Researcher: The target is Csm2, a CRISPR system protein from Enterococcus italicus, and the binder is a nanobody.

Target sequence: MELAKTKTGEMIDLNFARKVVEENKRVKDNRGRQEIVLFNGLTTSKLRNLLELINHVYTKVYNSDDTTLSEDVRDELEYLKVKFAYESGREPAVRTFIEKTYVDKLVDVVLKKNTKKIFLDYCKYFEALVAYAKFYRMGD

Starting nanobody, numbered sequentially along the chain: ELQLVESGGGLVQAGGSLTVSCAASGFTVSTYSVGWSRQAPGKERELVAGITPEIGPLYADTVKGRFTISRDNAKNTLYLQMNSLKPEDTAMYYCARGERVGLEIDFDLYWGQGTQVTVSG

This is the structural model for those sequences.
Amino acid sequence: MELAKTKTGEMIDLNFARKVVEENKRVKDNRGRQEIVLFNGLTTSKLRNLLELINHVYTKVYNSDDTTLSEDVRDELEYLKVKFAYESGREPAVRTFIEKTYVDKLVDVVLKKNTKKIFLDYCKYFEALVAYAKFYRMGD
Amino acid sequence: ELQLVESGGGLVQAGGSLTVSCAASGFTVSTYSVGWSRQAPGKERELVAGITPEIGPLYADTVKGRFTISRDNAKNTLYLQMNSLKPEDTAMYYCARGERVGLEIDFDLYWGQGTQVTVSG
Repeated sequence: MELAKTKTGEMIDLNFARKVVEENKRVKDNRGRQEIVLFNGLTTSKLRNLLELINHVYTKVYNSDDTTLSEDVRDELEYLKVKFAYESGREPAVRTFIEKTYVDKLVDVVLKKNTKKIFLDYCKYFEALVAYAKFYRMGD
Repeated sequence: ELQLVESGGGLVQAGGSLTVSCAASGFTVSTYSVGWSRQAPGKERELVAGITPEIGPLYADTVKGRFTISRDNAKNTLYLQMNSLKPEDTAMYYCARGERVGLEIDFDLYWGQGTQVTVSG
């Protein structure tokens, strides 16, 4: 899997997905109870909202026999970038998640390479982020 | 038909160790996401450990470093080795098969009847 590099030159792969979730985990004391906080307060509900933006496109591409992305899929990916920008403007925790994980900028890489393989690798990266977040969010 | 049968639970003293097992049939544990969840009396069921095909073992923070998930593909069996047990680990432990739902794996759809682990002291 070779999606892109961060602005500091680190490869964005499945190991990076683990690292970025770990690095954005803090323990918060809430009235004597310790709670795990991810990405400045990203909730399960907000993470699921982001997943729903992608799941429709994922299903179309996964079920396709084509090795490249159709015009319809490419249009949906362009719109996905708009949706990420909108959600980033509405919620600081979503903005932190998107900025730290590069999930919005990676869409440009997918559009540029225009292959089913690169899109599915992007989805595996996103899936890994969700899996790590799920296992670290024990009270939510 | 899919079946998940947990065993190996019991009473153990705080600081002790216990391994619970899950015999699976109707699917292959090596090709699916599989995991363990637990439910203490009066609490929500919580995911404790899992193995996914892409990213390997995952652990809840509350058990990381103390619990080890593993599988024996020849026996089609999933294990949870639990060390340094605490009274807070007292729960019914469930084996689960993860189901892909979009870009998420759902461990709440297929799970067994559970095996009780009780930690005293």

Where is the site?

Modeller: On a mostly helical surface, where the target's nonpolar Leu51, Phe126 and Phe135 lie among charged residues such as Arg48, Glu127 and Lys134. All structures and changes in binding here are computed, with nothing measured. Each round is compared with the best design so far. Replaced residues are always the nanobody's, and their contact partners the target's.

Researcher: What does E104D do? Glu104 in CDR3 forms salt bridges with Arg48 and Lys134.

Modeller: It is predicted to be neutral and is not kept. Asp104 retains the Lys134 bridge and meets Leu51, perhaps offsetting the shorter side chain's loss of Arg48.

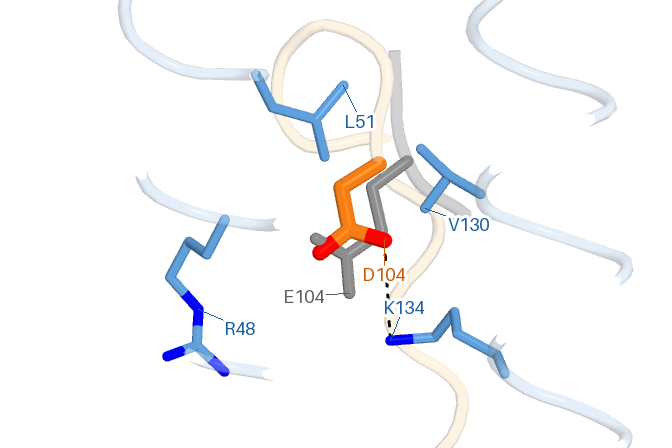
E104D with target Arg48, Leu51 and Lys134, showing the old side chain in gray, the new in orange and target residues in blue. Only one of the repeated predictions is pictured each time, with dashes for its possible hydrogen bonds; the discussion ignores those that don't recur across predictions.

Researcher: And E54R, in CDR2? Glu54 only grazes Leu14.

Modeller: It slightly underperforms in silico. Arg54 lies against Lys124 and pairs with Glu127, but the binder's Ile55 loses Leu14, which may cancel the gain.

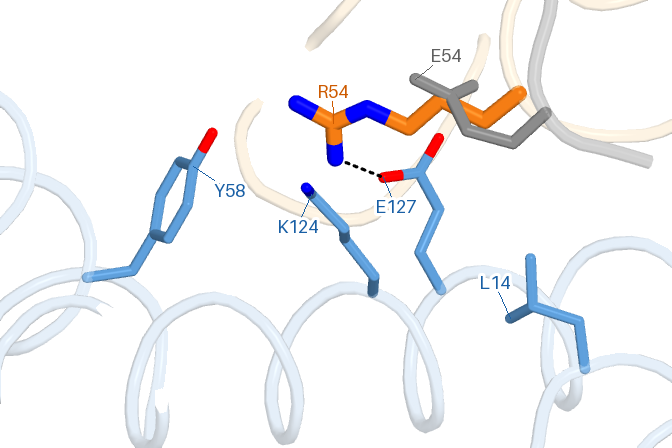
E54R with target Leu14, Lys124 and Glu127.

Researcher: What about T52F+E54R? Thr52, also in CDR2, has no lasting contact.

Modeller: The pair is predicted to be deleterious. The nanobody cannot be placed reliably, so contacts offer no explanation.

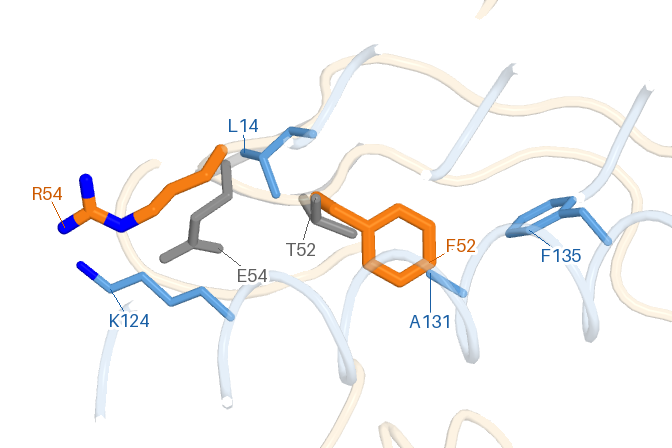
T52F+E54R with target Lys124, Ala131 and Phe135.

Researcher: Next is T31S+T52F+E54R+L58I. Thr31 in CDR1 has no steady partner, while Leu58 in CDR2 rests on Tyr132 and Phe135.

Modeller: This outperforms the start in silico and becomes the best design so far. Phe52 covers Ala131 and Phe135, and Ile58 adds Ala131 to leucine's contacts. Arg54 sits near the like-charged Lys124, and Ser31 stays free. Branched isoleucine may help seat the phenyl ring on this nonpolar patch, though its effect is not separated from that of Ser31.

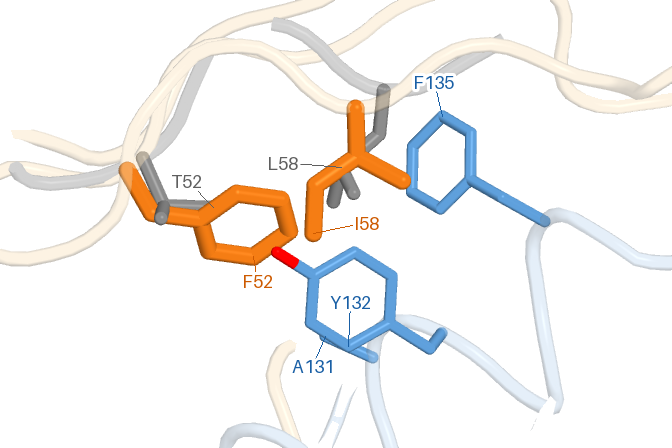
T52F and L58I with target Ala131, Tyr132 and Phe135.

Researcher: F52T+R54E+I58L+V101R reverses three of those replacements and changes CDR3's Val101, which brushes target Asn55. How does it fare?

Modeller: It underperforms in silico. Thr52 loses the ring's contacts, Leu58 loses Ala131, and Glu54 approaches the like-charged Glu127. Arg101 hardly engages Asn55, so the CDR2 changes are the likelier cause.

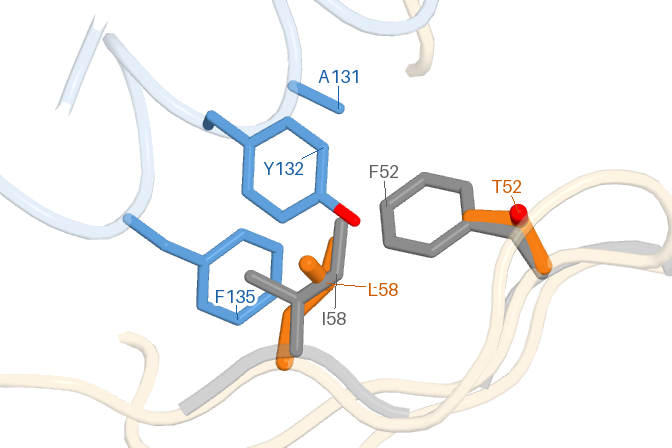
F52T and I58L with target Ala131, Tyr132 and Phe135.

Researcher: And R54E+I55L+I58V+G102L? Between Arg54 and Ile58, the binder's Ile55 contacts Ala128 and Tyr132. Gly102 in CDR3 skims target Asn55 and Tyr58.

Modeller: That is predicted to be strongly deleterious. Glu54 pairs with Lys124, Leu55 adds Leu14 and Arg18, and Leu102 presses on Asn55 and Tyr58. However, Val58 loses Ala131 and the binder's Leu103 loses Leu51, suggesting that the new contacts come at the cost of more useful packing.

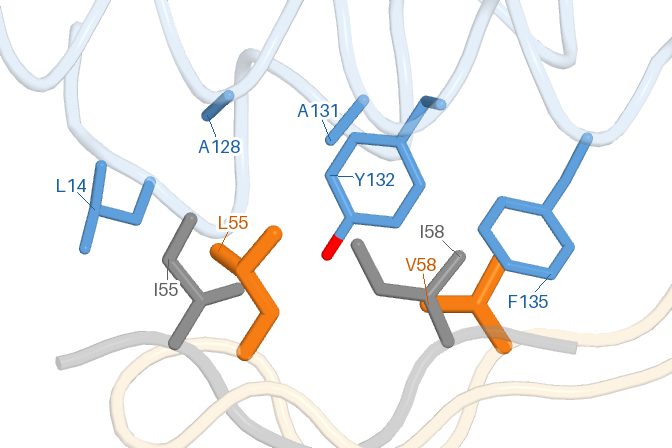
I55L and I58V with target Leu14, Ala128, Ala131, Tyr132 and Phe135.

Researcher: What of P57A? Pro57 in CDR2 makes no stable contact.

Modeller: It is predicted to be beneficial and is carried forward. Ala57 has no steady partner either, so contacts do not explain it. Removing proline's backbone constraint may let the loop settle.

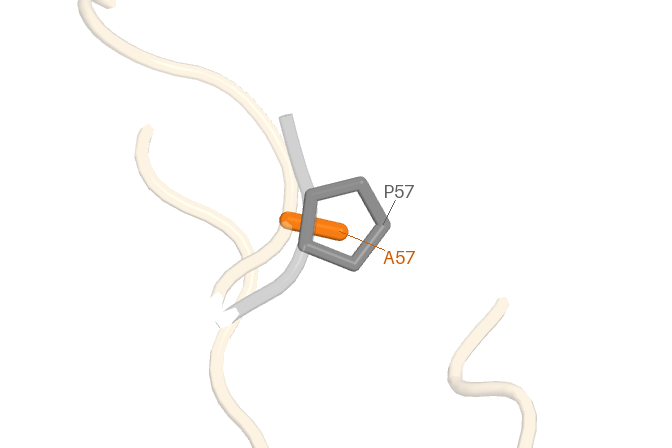
P57A, with no target residue near enough to draw.

Researcher: How does F52T+R54E+I58L+V101R do on this background? Arg54 now hydrogen-bonds to target Tyr58 and pairs with Glu127, while still touching Lys124.

Modeller: It again underperforms in silico. Glu54 bridges to Lys124, but Thr52 and Leu58 give up nonpolar contacts, and Arg101 nears the positive Arg48. The lost packing, common to both rounds, is a plausible cause.

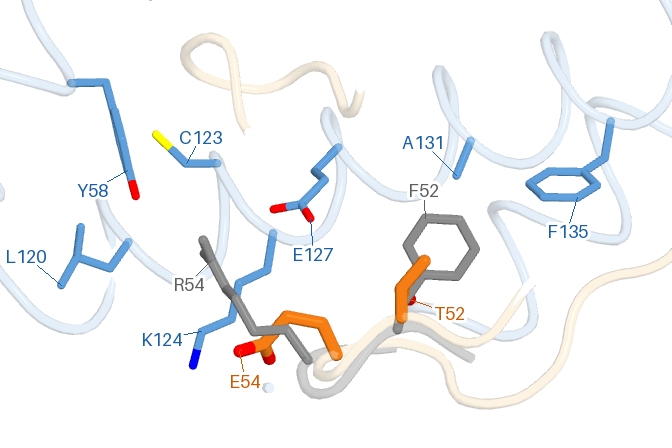
F52T and R54E with target Tyr58, Lys124, Glu127, Ala131 and Phe135.

Researcher: Then F52I+R54E+L103F+E104F? This alters Phe52 and Arg54 along with CDR3. Leu103 nestles among target Leu51, Ile54, Tyr58, Cys123 and Phe126, with a backbone hydrogen bond to Asn55, and Glu104 holds its salt bridges.

Modeller: It underperforms in silico by a wide margin. Ile52 scarcely reaches its patch, and Glu54 pairs with Lys124. Phe103 loses Phe126 and the hydrogen bond, while Phe104 trades salt bridges for packing. The rings may fit poorly here, though no replacement is isolated.

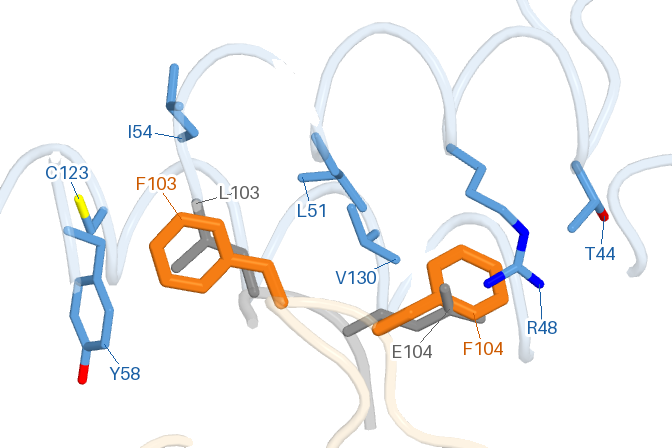
L103F and E104F with target Arg48, Leu51, Tyr58 and Cys123.

Researcher: What about I55K+L103N? The binder's Ile55 now lies against Glu127 and Ala128, and Leu103 occupies its pocket.

Modeller: The predicted effect is strongly deleterious, and no trustworthy pose emerges. Burying polar groups where hydrocarbon sat is probably costly.

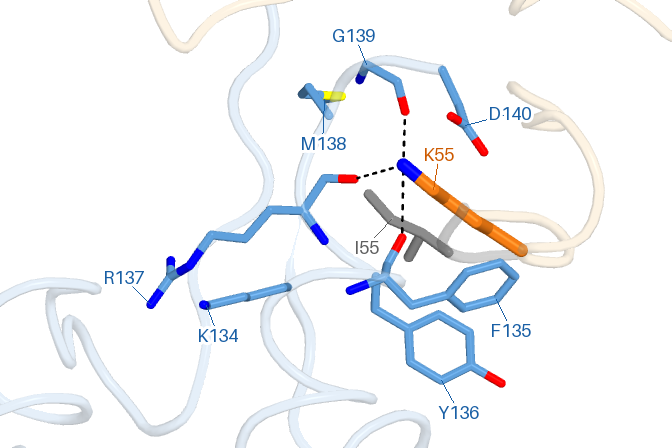
I55K, with the old binder laid onto the new pose, beside target Lys134 through Asp140.

Researcher: And P53L+V101R? Pro53 in CDR2 has no steady contact, and Val101 still brushes target Asn55.

Modeller: The pair slightly outperforms the best design so far in silico, and both are kept. Leu53 gains no partner and Arg101 only grazes Asn55, leaving the gain unexplained by contacts. Losing another proline might ease the loop.

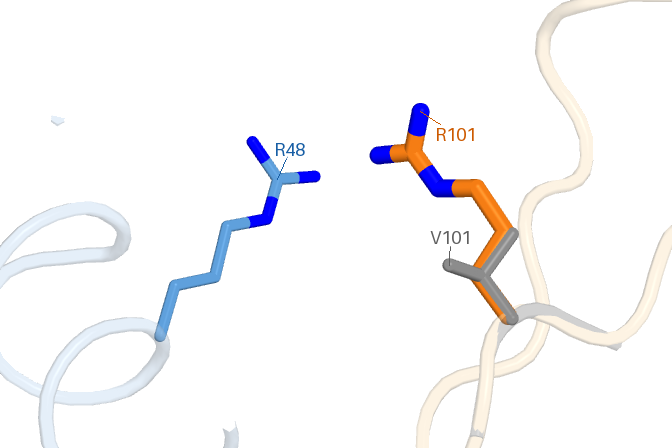
V101R with target Arg48.

Researcher: What happens with I55Y+R101Y, replacing the isoleucine on Glu127 and Ala128 and that peripheral arginine?

Modeller: It is predicted to be highly deleterious. Tyr55 hydrogen-bonds to Glu127 and the Lys124 backbone, and Tyr101 stays marginal. Elsewhere, the binder's Phe107 loses Phe135 and its Lys64 loses Glu22, so the added bulk may disturb the wider fit.

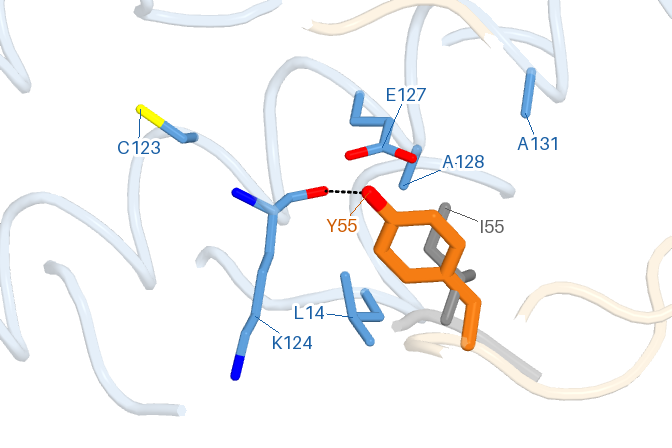
I55Y with target Leu14, Lys124, Glu127 and Ala128.

Researcher: Next is F52V+A57P+I58V+I105V. Phe52 and Ile58 share Phe135, Ala57 now skims Tyr132, and CDR3's Ile105 makes a backbone hydrogen bond to Lys134.

Modeller: In silico, it underperforms severely. Val58 and Val105 keep their predecessors' contacts, but Val52 hardly reaches Ala131 and Phe135, and Pro57 has no partner. Lost aromatic packing and a stiffer loop could both contribute.

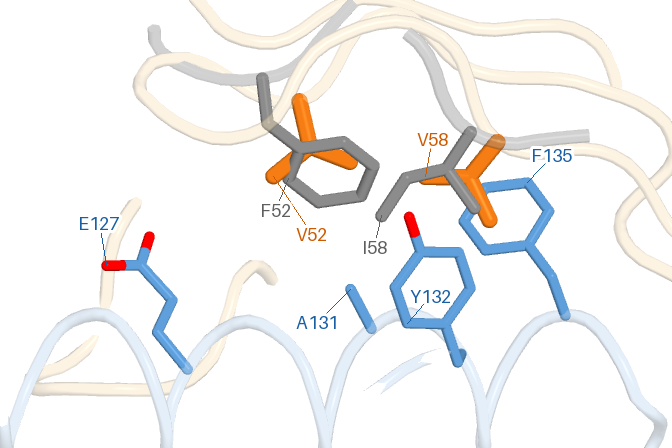
F52V and I58V with target Ala131, Tyr132 and Phe135.

Researcher: And R54V+I105E? Arg54 now hydrogen-bonds to target Tyr58 and Tyr62, and Ile105 has that bond to Lys134.

Modeller: This is predicted to be strongly deleterious. The pose shifts, with Val54 against Tyr58, Lys124 and Glu127, and Glu105 pairing with Arg48. The framework's Glu46 and Asp61 lose their salt bridges, and the new ones apparently do not compensate.

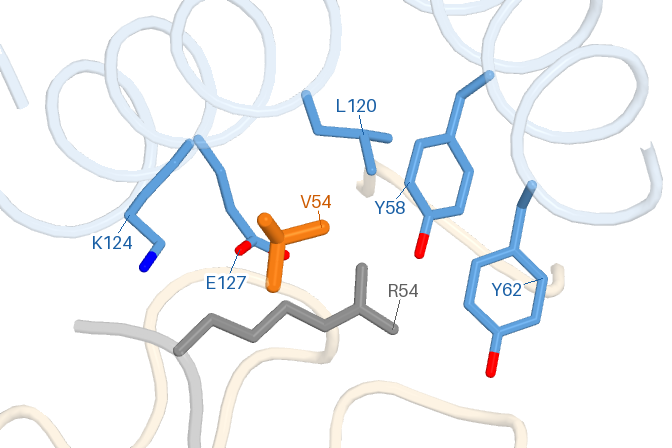
R54V with target Tyr58, Tyr62, Lys124 and Glu127.

Researcher: What about G102L+E104Y? Gly102 lightly touches target Asn55 and Tyr58, and Glu104 bridges Arg48 and Lys134.

Modeller: It greatly underperforms in silico. Leu102 reaches Tyr58, Cys123 and Glu127, but Tyr104 meets only Thr44. Removing the acid between two positive residues, crowding the loop, or both may be responsible.

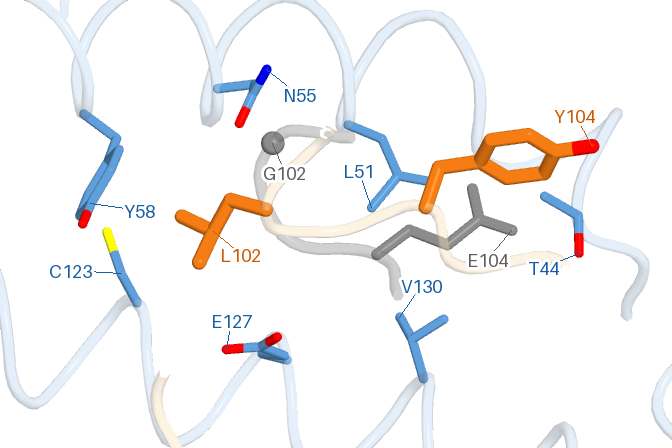
G102L+E104Y with target Thr44, Asn55, Tyr58, Cys123 and Glu127.

Researcher: And V34M? Val34 in CDR1 has no regular contact.

Modeller: It is predicted to be neutral, so valine stays. Met34 also lacks a partner, and the contact changes elsewhere seem to balance.

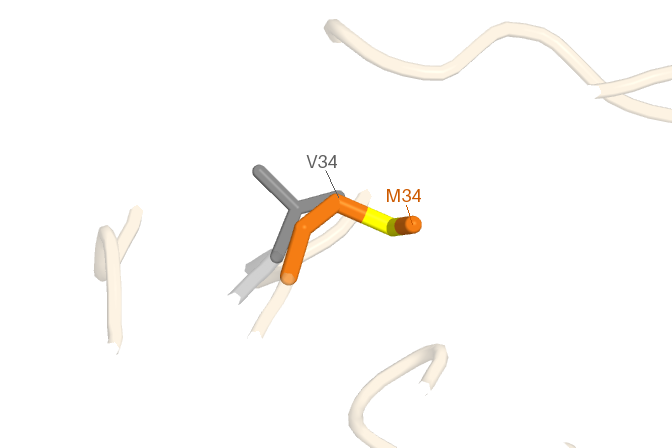
V34M, with no target residue near enough to draw.

Researcher: Which design is best overall?

Modeller: The one carrying T31S+T52F+P53L+E54R+P57A+L58I+V101R. It far outperforms the start in silico, with a confidently predicted interface.

Its sequence: ELQLVESGGGLVQAGGSLTVSCAASGFTVSSYSVGWSRQAPGKERELVAGIFLRIGAIYADTVKGRFTISRDNAKNTLYLQMNSLKPEDTAMYYCARGERRGLEIDFDLYWGQGTQVTVSG

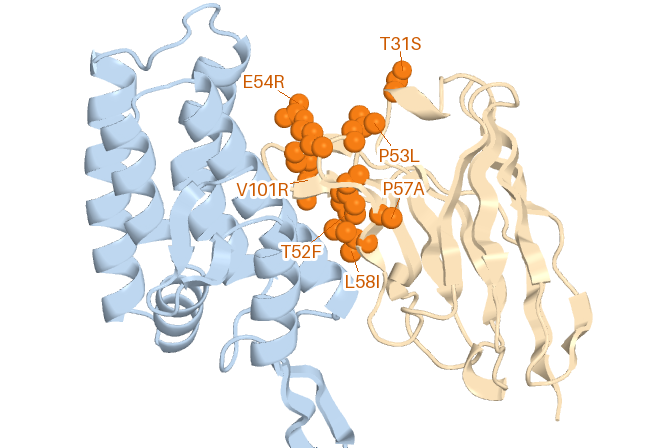
The final complex, with the target pale blue, the binder pale orange and side chains that differ from the start as orange spheres.

Researcher: What does this target want from a binder?

Modeller: In CDR2, the predictions favor aromatic Phe52 together with branched Ile58 over the target's Ala131, Tyr132 and Phe135. They also favor compact, nonpolar Ile55 and alanine over proline at 57. Arg54 reaches the target's tyrosines in this setting, though it brings no gain alone.

In CDR3, they favor Leu103 in the hydrophobic pocket, an acid at 104 beside Lys134, and Phe107 against Phe135. The framework's Glu46, Asp61 and Lys64 add salt bridges to Arg137, Lys25 and Glu22, respectively.

They disfavor combinations that shrink binder residue 52, enlarge Gly102, put polar or aromatic side chains at 55 or 103, remove the acid at 104, or pair Val54 with Glu105. Those replacements come in groups, so individual blame is uncertain, but extra contacts repeatedly fail to make up for disturbing the existing ones.